# A minibinder against a DUF2250 domain-containing protein

The starting design is a helical, 72-residue minibinder that lies across a mostly helical surface of its target, a DUF2250 domain-containing protein.

Target: MVWLSKREVAYLLLLRKVFVDRFNLGEALDILELFGPRRVARKVIKRLVSKGFIRRLGNLDYNIRDLEESLWNLLLDYLSQRLQRNLRSRGIDASVRRDDSGRIVVEVCGDTRILEALFRLNGKLFIVKEVC

Starting binder: GMSRFEELLEELEKNPFWQEVLRDEDFQTLFMLLLMAIMESNANNEEEERRFIEMIKAFMRDDDEDEEEEEQ

Predicted complex (target, then binder):
């Protein structure tokens, strides 16, 4: 499953453009139904909340989170998932997580030099640790 | 800003594995989202806003066609 559909992207950007940072559900649906069915717009908003781009504040009130930070985090999560899948497909016992500074940490039981050579990881965004 | 995204792309382009990731449809969608967000933040006049809306409509038209084919 793609982590964001094209419609989810489109609706997030439309809501951000019209409402900037906060919206009422009814008003949002009125805008979005110009671009598709109202039921679809409601489902898309729900998915954007679950994916962390929008936060529900109350009954009908929503907050649009900072787009750049949300995109950065989702991008890094995506890269982490792709790396972990590739490592698993190669039979490499490793875990991929994020540290407090936001870097991608790869923990492996085995020779880290193979990972560094294969993926050319550096210390700016990636950290490779041996954990045995 | 854009500088940390540009730095990331530069690092990923240097590695064959990440180059394959850069060609992935899911990643391309994310990159398109980034470009559209930049256009939205820079669109402060009527002409630029109209271009942004047209881009959104074109983007969704492509998605609607895929969704209809899968459901039928």
């Amino acid at each position: 499953m793609v982590w964001l559909s094209k419609r989810e992207v489109a609706y997030l950007l439309l809501l951000r453009k019209v409402f900037v940072d906060r919206f009422n559900l009814g008003e949002a649906l009125d805008i979005l139904e110009l671009f598709g069915p109202r039921r679809v717009a409601r489902k898309v908003i729900k998915r954007l909340v679950s994916k962390g781009f929008i936060r529900r504040l109350g009954n009908l009130d929503y907050n649009i989170r900072d787009l750049e930070e949300s995109l950065w985090n989702l991008l890094l999560d995506y890269l982490s998932q792709r790396l972990q899948r590739n490592l698993r497909s190669r039979g490499i016992d490793a875990s991929v997580r994020r540290d407090d500074s936001g870097r991608i940490v790869v923990e492996v039981c085995g020779d880290t030099r193979i990972l560094e050579a294969l993926f050319r990881l550096n210390g700016k965004l990636f950290i490779v640790k041996e954990v045995c | 800003g854009m500088s940390r995204f540009e730095e990331l792309l530069e690092e990923l382009e240097k590695n064959p594995f990440w180059q394959e990731v850069l060609r992935d449809e899911d990643f391309q969608t994310l990159f398109m989202l980034l470009l559209m967000a930049i256009m939205e933040s820079n669109a402060n006049n009527e002409e630029e806003e109209r271009r942004f809306i047209e881009m959104i409509k074109a983007f969704m038209r492509d998605d609607d066609e895929d969704e209809e084919e899968e459901e039928q």

Binder helices 1 and 2 cover a hydrophobic stretch including target Trp72, Leu75, Leu79 and Phe119. Helix 3 runs past target Tyr78, Trp3 and Leu71, while helix 4 meets target Ala10 and Phe35 and forms salt bridges with target Lys6 and Arg7.

All structures and outcomes here are computed, with no experimental confirmation. Each step mutates the incumbent, the best design so far. Residues belong to the binder unless marked as the target's.

## Step 1: p.Arg4Glu/p.Asn15Asp/p.Phe59Leu

Suppose these mutations are introduced. What happens to binding?

Result: It probably weakens, and the incumbent stays. Arg4 pairs with target Glu68 and Glu69, which may repel a glutamate. Asn15 hydrogen-bonds to the target backbone, and Phe59 rests against target Lys6 and Val9. The variant cannot be placed reliably, so its contacts are unknown.

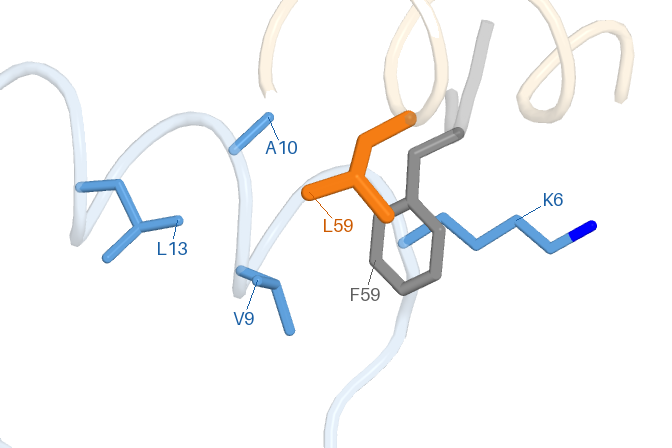
Mutation p.Phe59Leu beside target Lys6, Val9, Ala10 and Leu13, with the old side chain gray, the new orange and the target residues blue. Throughout, dashed lines are the polar contacts of just the one model drawn; some don't hold up in repeat predictions, and the text doesn't count them.

## Step 2: p.Asp24Asn/p.Leu30Glu

Is this variant predicted to bind worse than the incumbent?

Result: Yes, far worse, and it is dropped. Asn24 lacks the charge that pairs Asp24 with target Arg82, while Glu30 puts a charge where leucine meets target Trp3. Either could hurt, but no dependable pose emerges.

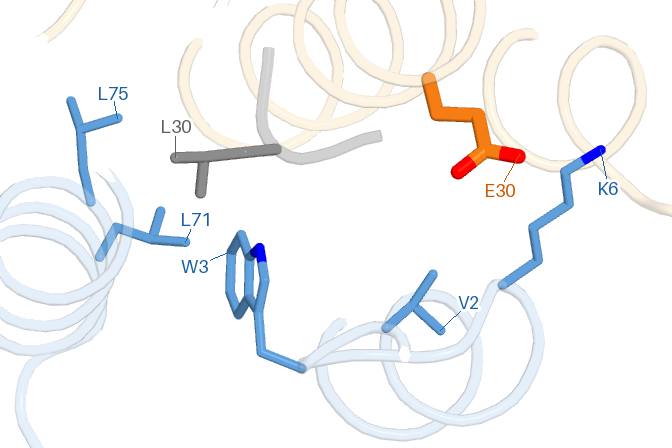
Mutation p.Leu30Glu, overlaid on the earlier pose, near target Trp3, Leu71 and Leu75.

## Step 3: p.Arg4Glu/p.Asn15Asp/p.Asp63Glu

What consequence do these mutations have for binding?

Result: Predicted binding weakens, so none is kept. Asp63 lies against target Lys6, and the variant's placement is uncertain. Suspicion falls on the two acidic substitutions shared with step 1.

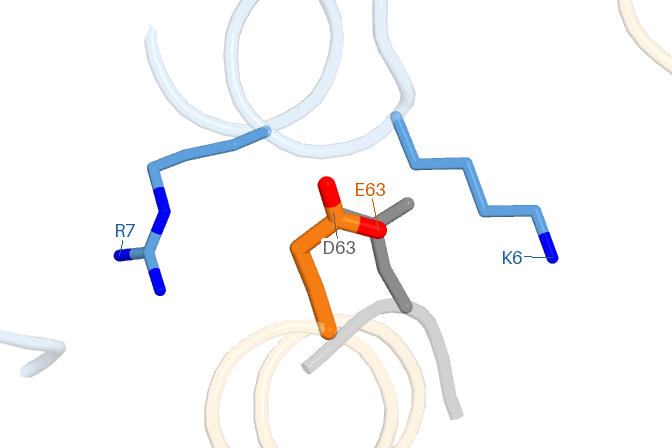
Mutation p.Asp63Glu beside target Lys6 and Arg7.

## Step 4: p.Phe5Met/p.Met60Asp

Suppose the binder takes this pair. How does binding respond?

Result: Probably very little, and the incumbent stays. Met5 keeps target Trp72 but loses target Glu68 and Leu75. Asp60 gives up methionine's contacts with target Ala10, Tyr11 and Phe35. The binder shifts, and new contacts, including Thr29 with target Trp3, may compensate.

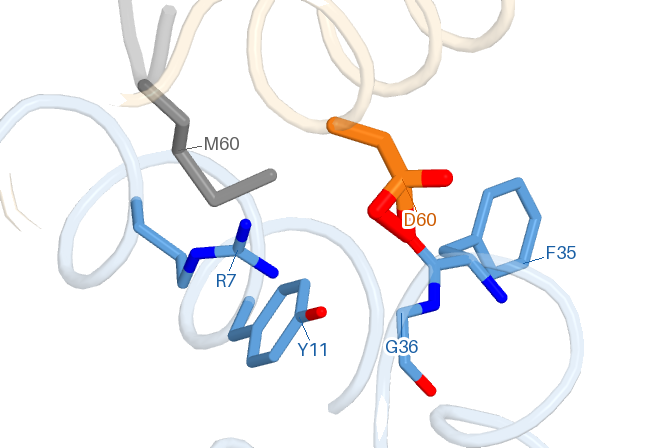
Mutation p.Met60Asp near target Arg7, Tyr11 and Phe35, with the old binder overlaid on the new pose.

## Step 5: p.Gly1Ser/p.Asp26Lys

Is binding expected to be worse with these changes?

Result: No, it is comparable, and neither is adopted. Ser1 adds a backbone hydrogen bond with target Glu68. Position 26 stays against target Tyr78 and trades target Val2 for Trp3, suggesting that its negative charge is dispensable here.

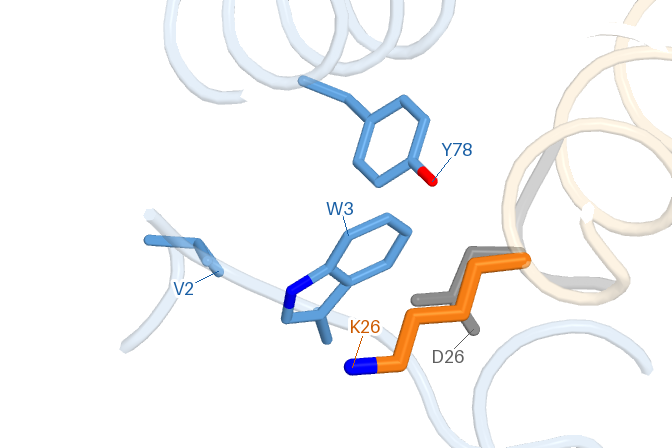
Mutation p.Asp26Lys beside target Val2, Trp3 and Tyr78.

## Step 6: p.Phe5Lys/p.Glu49Gln

What does this pair do to binding?

Result: Predicted binding becomes much weaker, and the pair is rejected. Lysine plausibly suits target Trp72 and Leu75 less than phenylalanine or methionine does. Gln49 also removes a negative charge beside target Lys17. There is no reliable pose to check either idea against.

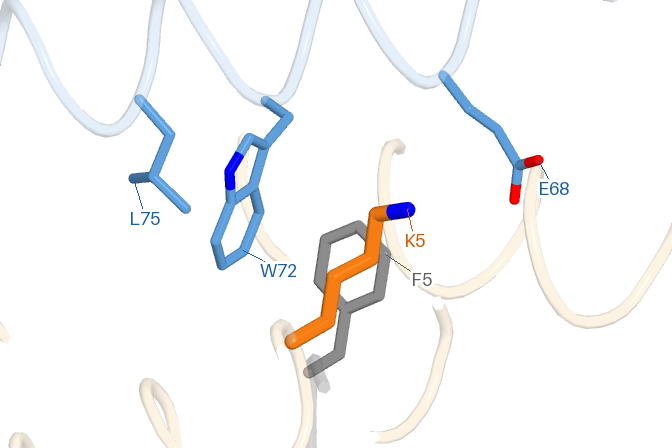
Mutation p.Phe5Lys beside target Glu68, Trp72 and Leu75.

## Step 7: p.Leu33Phe/p.Ala37Tyr

Suppose helix 3 receives these mutations. What happens to binding?

Result: It likely improves greatly, and this variant becomes the incumbent. Phe33 keeps leucine's contacts with target Val9 and Leu71 and adds target Leu4 and Leu13. Tyr37 retains target Leu67 and also reaches target Leu13 and Glu68. The larger rings appear to fill spare hydrophobic space, though their contributions cannot be separated.

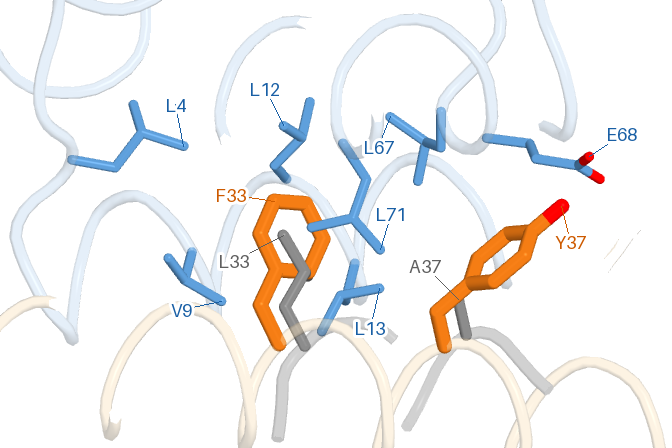
Mutations p.Leu33Phe/p.Ala37Tyr among target Leu4, Val9, Leu13, Leu67, Glu68 and Leu71.

## Step 8: p.Lys14Asn/p.Phe27Met/p.Phe59Met

Is this variant predicted to bind worse than the incumbent?

Result: No, it is better, and it takes over. Position 14 has no stable contact on either side of this step. Met27 keeps target Tyr78 but loses target Leu75, and Met59 preserves the contacts with target Lys6 and Val9. These local changes do not explain the gain. Elsewhere, Glu11 gains a hydrogen bond to the backbone of target Asn122 and Leu12 reaches target Leu121, although other polar contacts disappear.

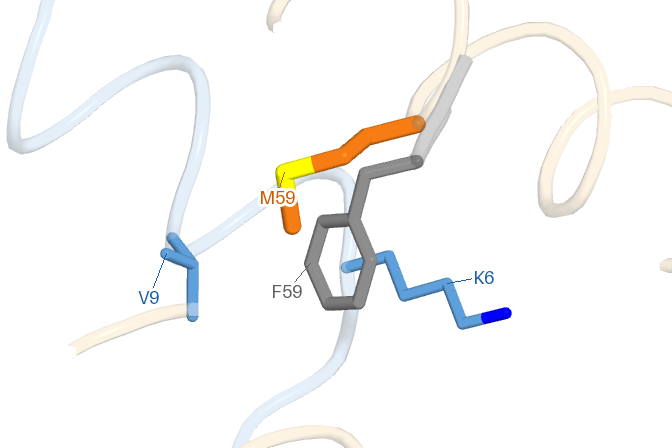
Mutation p.Phe59Met beside target Lys6 and Val9.

## Step 9: p.Leu8Phe/p.Glu67Gln

What consequence does this pair have for binding?

Result: Modelled binding weakens sharply, and the incumbent stays. Phe8 still meets target Trp72, Leu75 and Leu79 but loses target Leu125, and Glu11 lets go of target Asn122. Position 67 makes no lasting contact in either form, so a poorly fitting ring at 8 is the likelier cause.

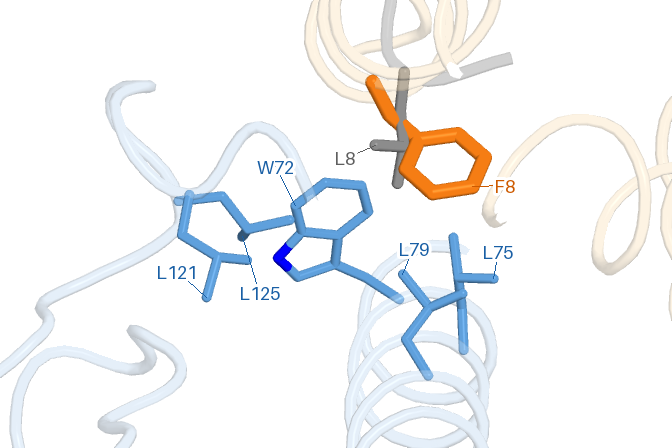
Mutation p.Leu8Phe among target Trp72, Leu75, Leu79 and Leu125.

## Step 10: p.Met2Leu/p.Met60Ile

Suppose both methionines are replaced. How does binding respond?

Result: It likely improves, and both mutations carry forward. Leu2 touches target Glu68 as methionine does. Ile60 keeps target Tyr11 and Phe35 and exchanges target Arg7 for Ala10. Asp63 gains a salt bridge with that arginine, and Glu11 adds a hydrogen bond to target Asn122. The compact, branched isoleucine may fit this patch better.

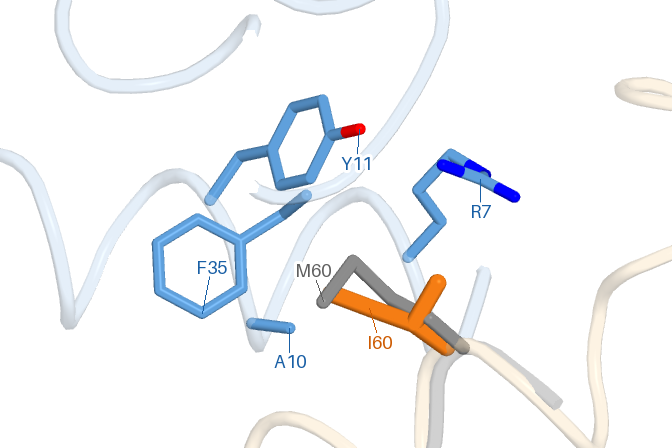
Mutation p.Met60Ile among target Arg7, Ala10, Tyr11 and Phe35.

## Step 11: p.Leu22Ile/p.Glu70Ile

Is binding expected to be worse with these isoleucines?

Result: No, it is about the same, and the incumbent remains. Ile22 holds target Tyr78 but loses target Leu79, apparently at little cost. Neither residue at 70 engages the target consistently.

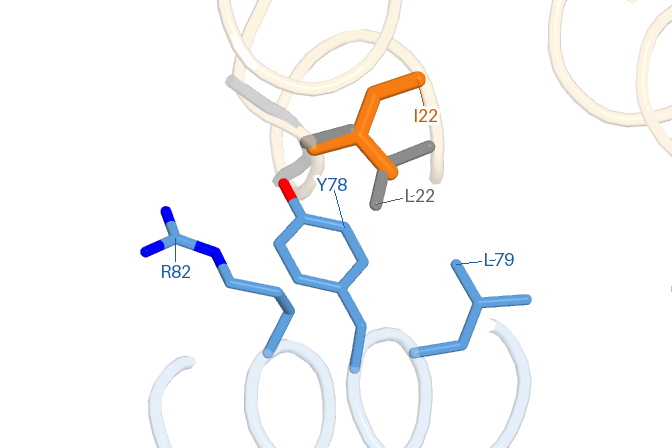
Mutation p.Leu22Ile near target Tyr78, Leu79 and Arg82.

## Step 12: p.Glu20Asp/p.Ile60Met

What effect do these mutations have on binding?

Result: Computed binding becomes much weaker, and both are discarded. Position 20 only grazes the target either way. Met60 keeps isoleucine's partners and again touches target Arg7, while Leu8 loses target Leu79 and Glu11 loses a hydrogen bond to target Asn122. Together with step 10, this suggests a preference for isoleucine over methionine, though neither step isolates it.

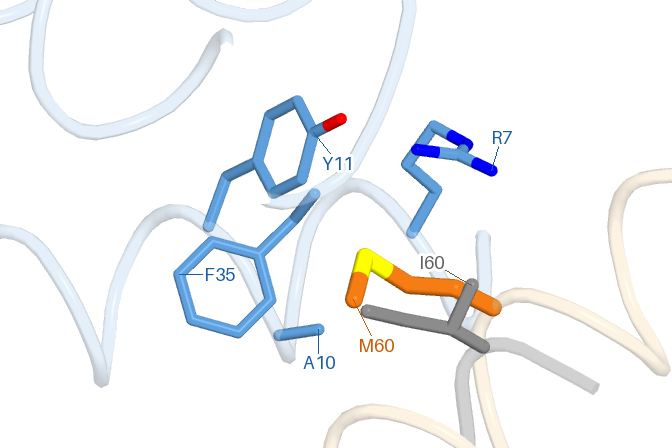
Mutation p.Ile60Met among target Arg7, Ala10, Tyr11 and Phe35.

## Step 13: p.Trp18Phe/p.Asp26Phe

Suppose both positions become phenylalanine. What happens to binding?

Result: It probably weakens greatly, so the incumbent stays. Phe18 lacks tryptophan's ring NH and some of its reach, losing the hydrogen bond to the backbone of target Phe119 and the packing against target Phe119 and Leu121. Phe26 gains target Leu75 but gives up hydrogen bonds with target Trp3 and Tyr78. Both changes may contribute.

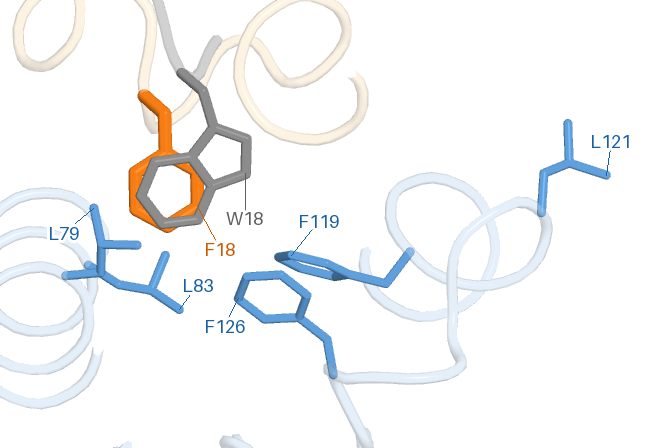
Mutation p.Trp18Phe among target Leu79, Leu83, Phe119, Leu121 and Phe126.

## Step 14: p.Leu12His/p.Phe33Tyr

Is this variant predicted to bind worse than the incumbent?

Result: Yes, much worse, and it is set aside. Leu12 nestles against target Leu79 and Leu121, whereas the more polar histidine only brushes the target. Tyr33 hydrogen-bonds to the backbone of target Leu4 but loses target Leu12 and Phe53. Added polarity may disturb either hydrophobic site.

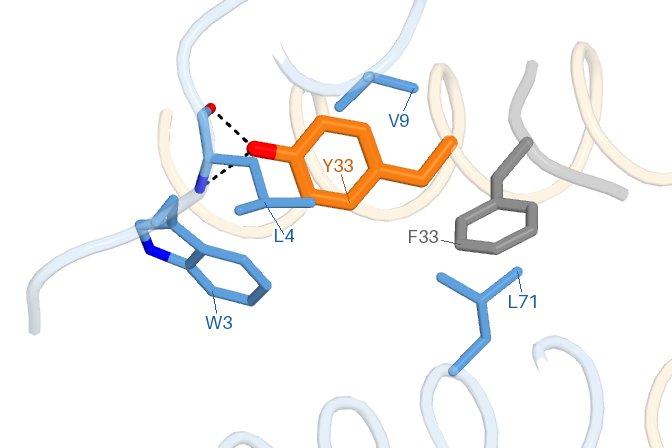
Mutation p.Phe33Tyr near target Trp3, Leu4, Val9 and Leu71, with the old binder overlaid on the new pose.

## Step 15: p.Phe5Lys/p.Leu30Trp

What does this pair do to binding?

Result: Predicted binding falls steeply, and neither mutation is kept. Lys5 forms a salt bridge with target Glu68 but loses target Leu71 and Leu75. The bulkier Trp30 adds target Trp72 and a hydrogen bond to the backbone of target Leu71. The binder shifts, and Arg4 loses its salt bridge with target Glu69. As in step 6, Lys5 is suspect, though crowding at 30 is also possible.

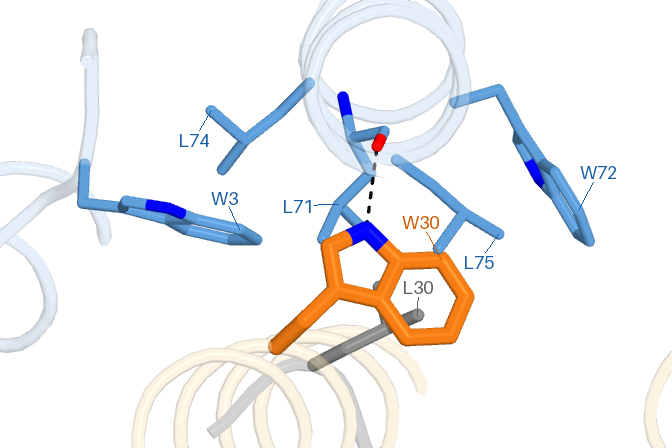
Mutation p.Leu30Trp among target Trp3, Leu71, Trp72 and Leu75.

## Step 16: p.Trp18Phe/p.Asp63Glu

Suppose these two mutations are made. How does binding respond?

Result: It probably becomes far weaker, and the incumbent stands. Glu63 trades the salt bridge with target Arg7 for hydrogen bonds to the backbone of target Lys6 and Arg7. Phe18 again loses target Phe119 and Leu121, which strengthens the inference that tryptophan matters here.

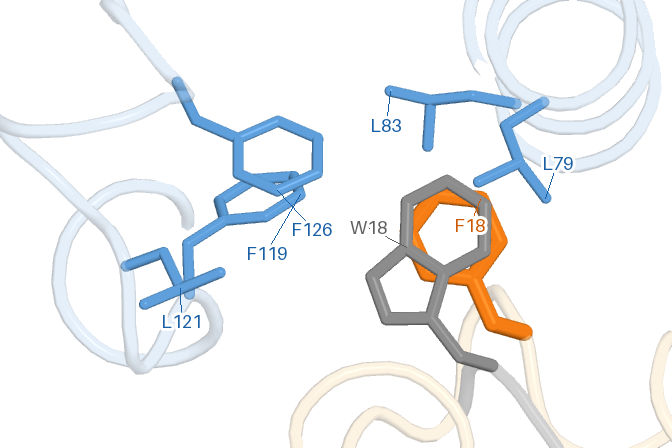
Mutation p.Trp18Phe beside target Leu79, Leu83, Phe119, Leu121 and Phe126.

## The final design

The best design carries p.Met2Leu/p.Lys14Asn/p.Phe27Met/p.Leu33Phe/p.Ala37Tyr/p.Phe59Met/p.Met60Ile. Its interface is confidently modelled, and it is predicted to bind far better than the starting design.

Final binder: GLSRFEELLEELENNPFWQEVLRDEDMQTLFMFLLMYIMESNANNEEEERRFIEMIKAMIRDDDEDEEEEEQ

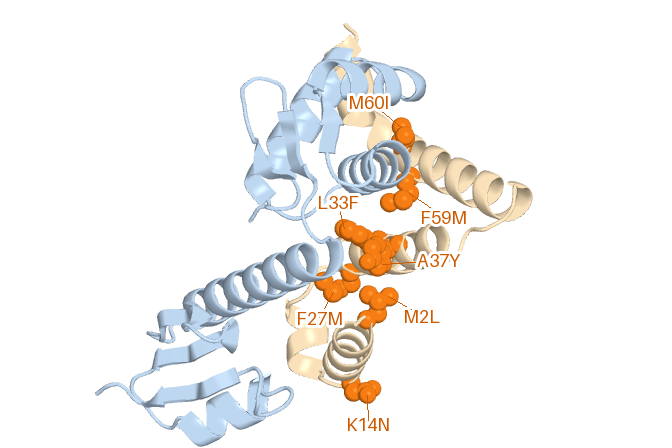
The final complex, with the target pale blue, the binder pale orange and the side chains that differ from the start as orange spheres.

## What this target wants

The predictions favor closely fitted hydrophobic side chains: Phe33 and Tyr37 together around target Val9, Leu67 and Leu71, Trp18 against target Phe119 and Leu121, and Ile60 by target Tyr11 and Phe35. They also favor a nonpolar residue at 5 and keeping leucine at 8, 12 and 30. Among polar contacts, the preferred design has Arg4 near target Glu69, Glu11 and Asn15 bonded to the target backbone, and aspartates at 62 to 64 facing target Lys6 and Arg7.

The predictions disfavor variants with lysine at 5, added bulk at 8 or 30, a smaller ring at 18, acids at both 4 and 15, added polarity at both 12 and 33, or Asn24 with Glu30. Every step combines mutations, so preferences at single positions remain inferences.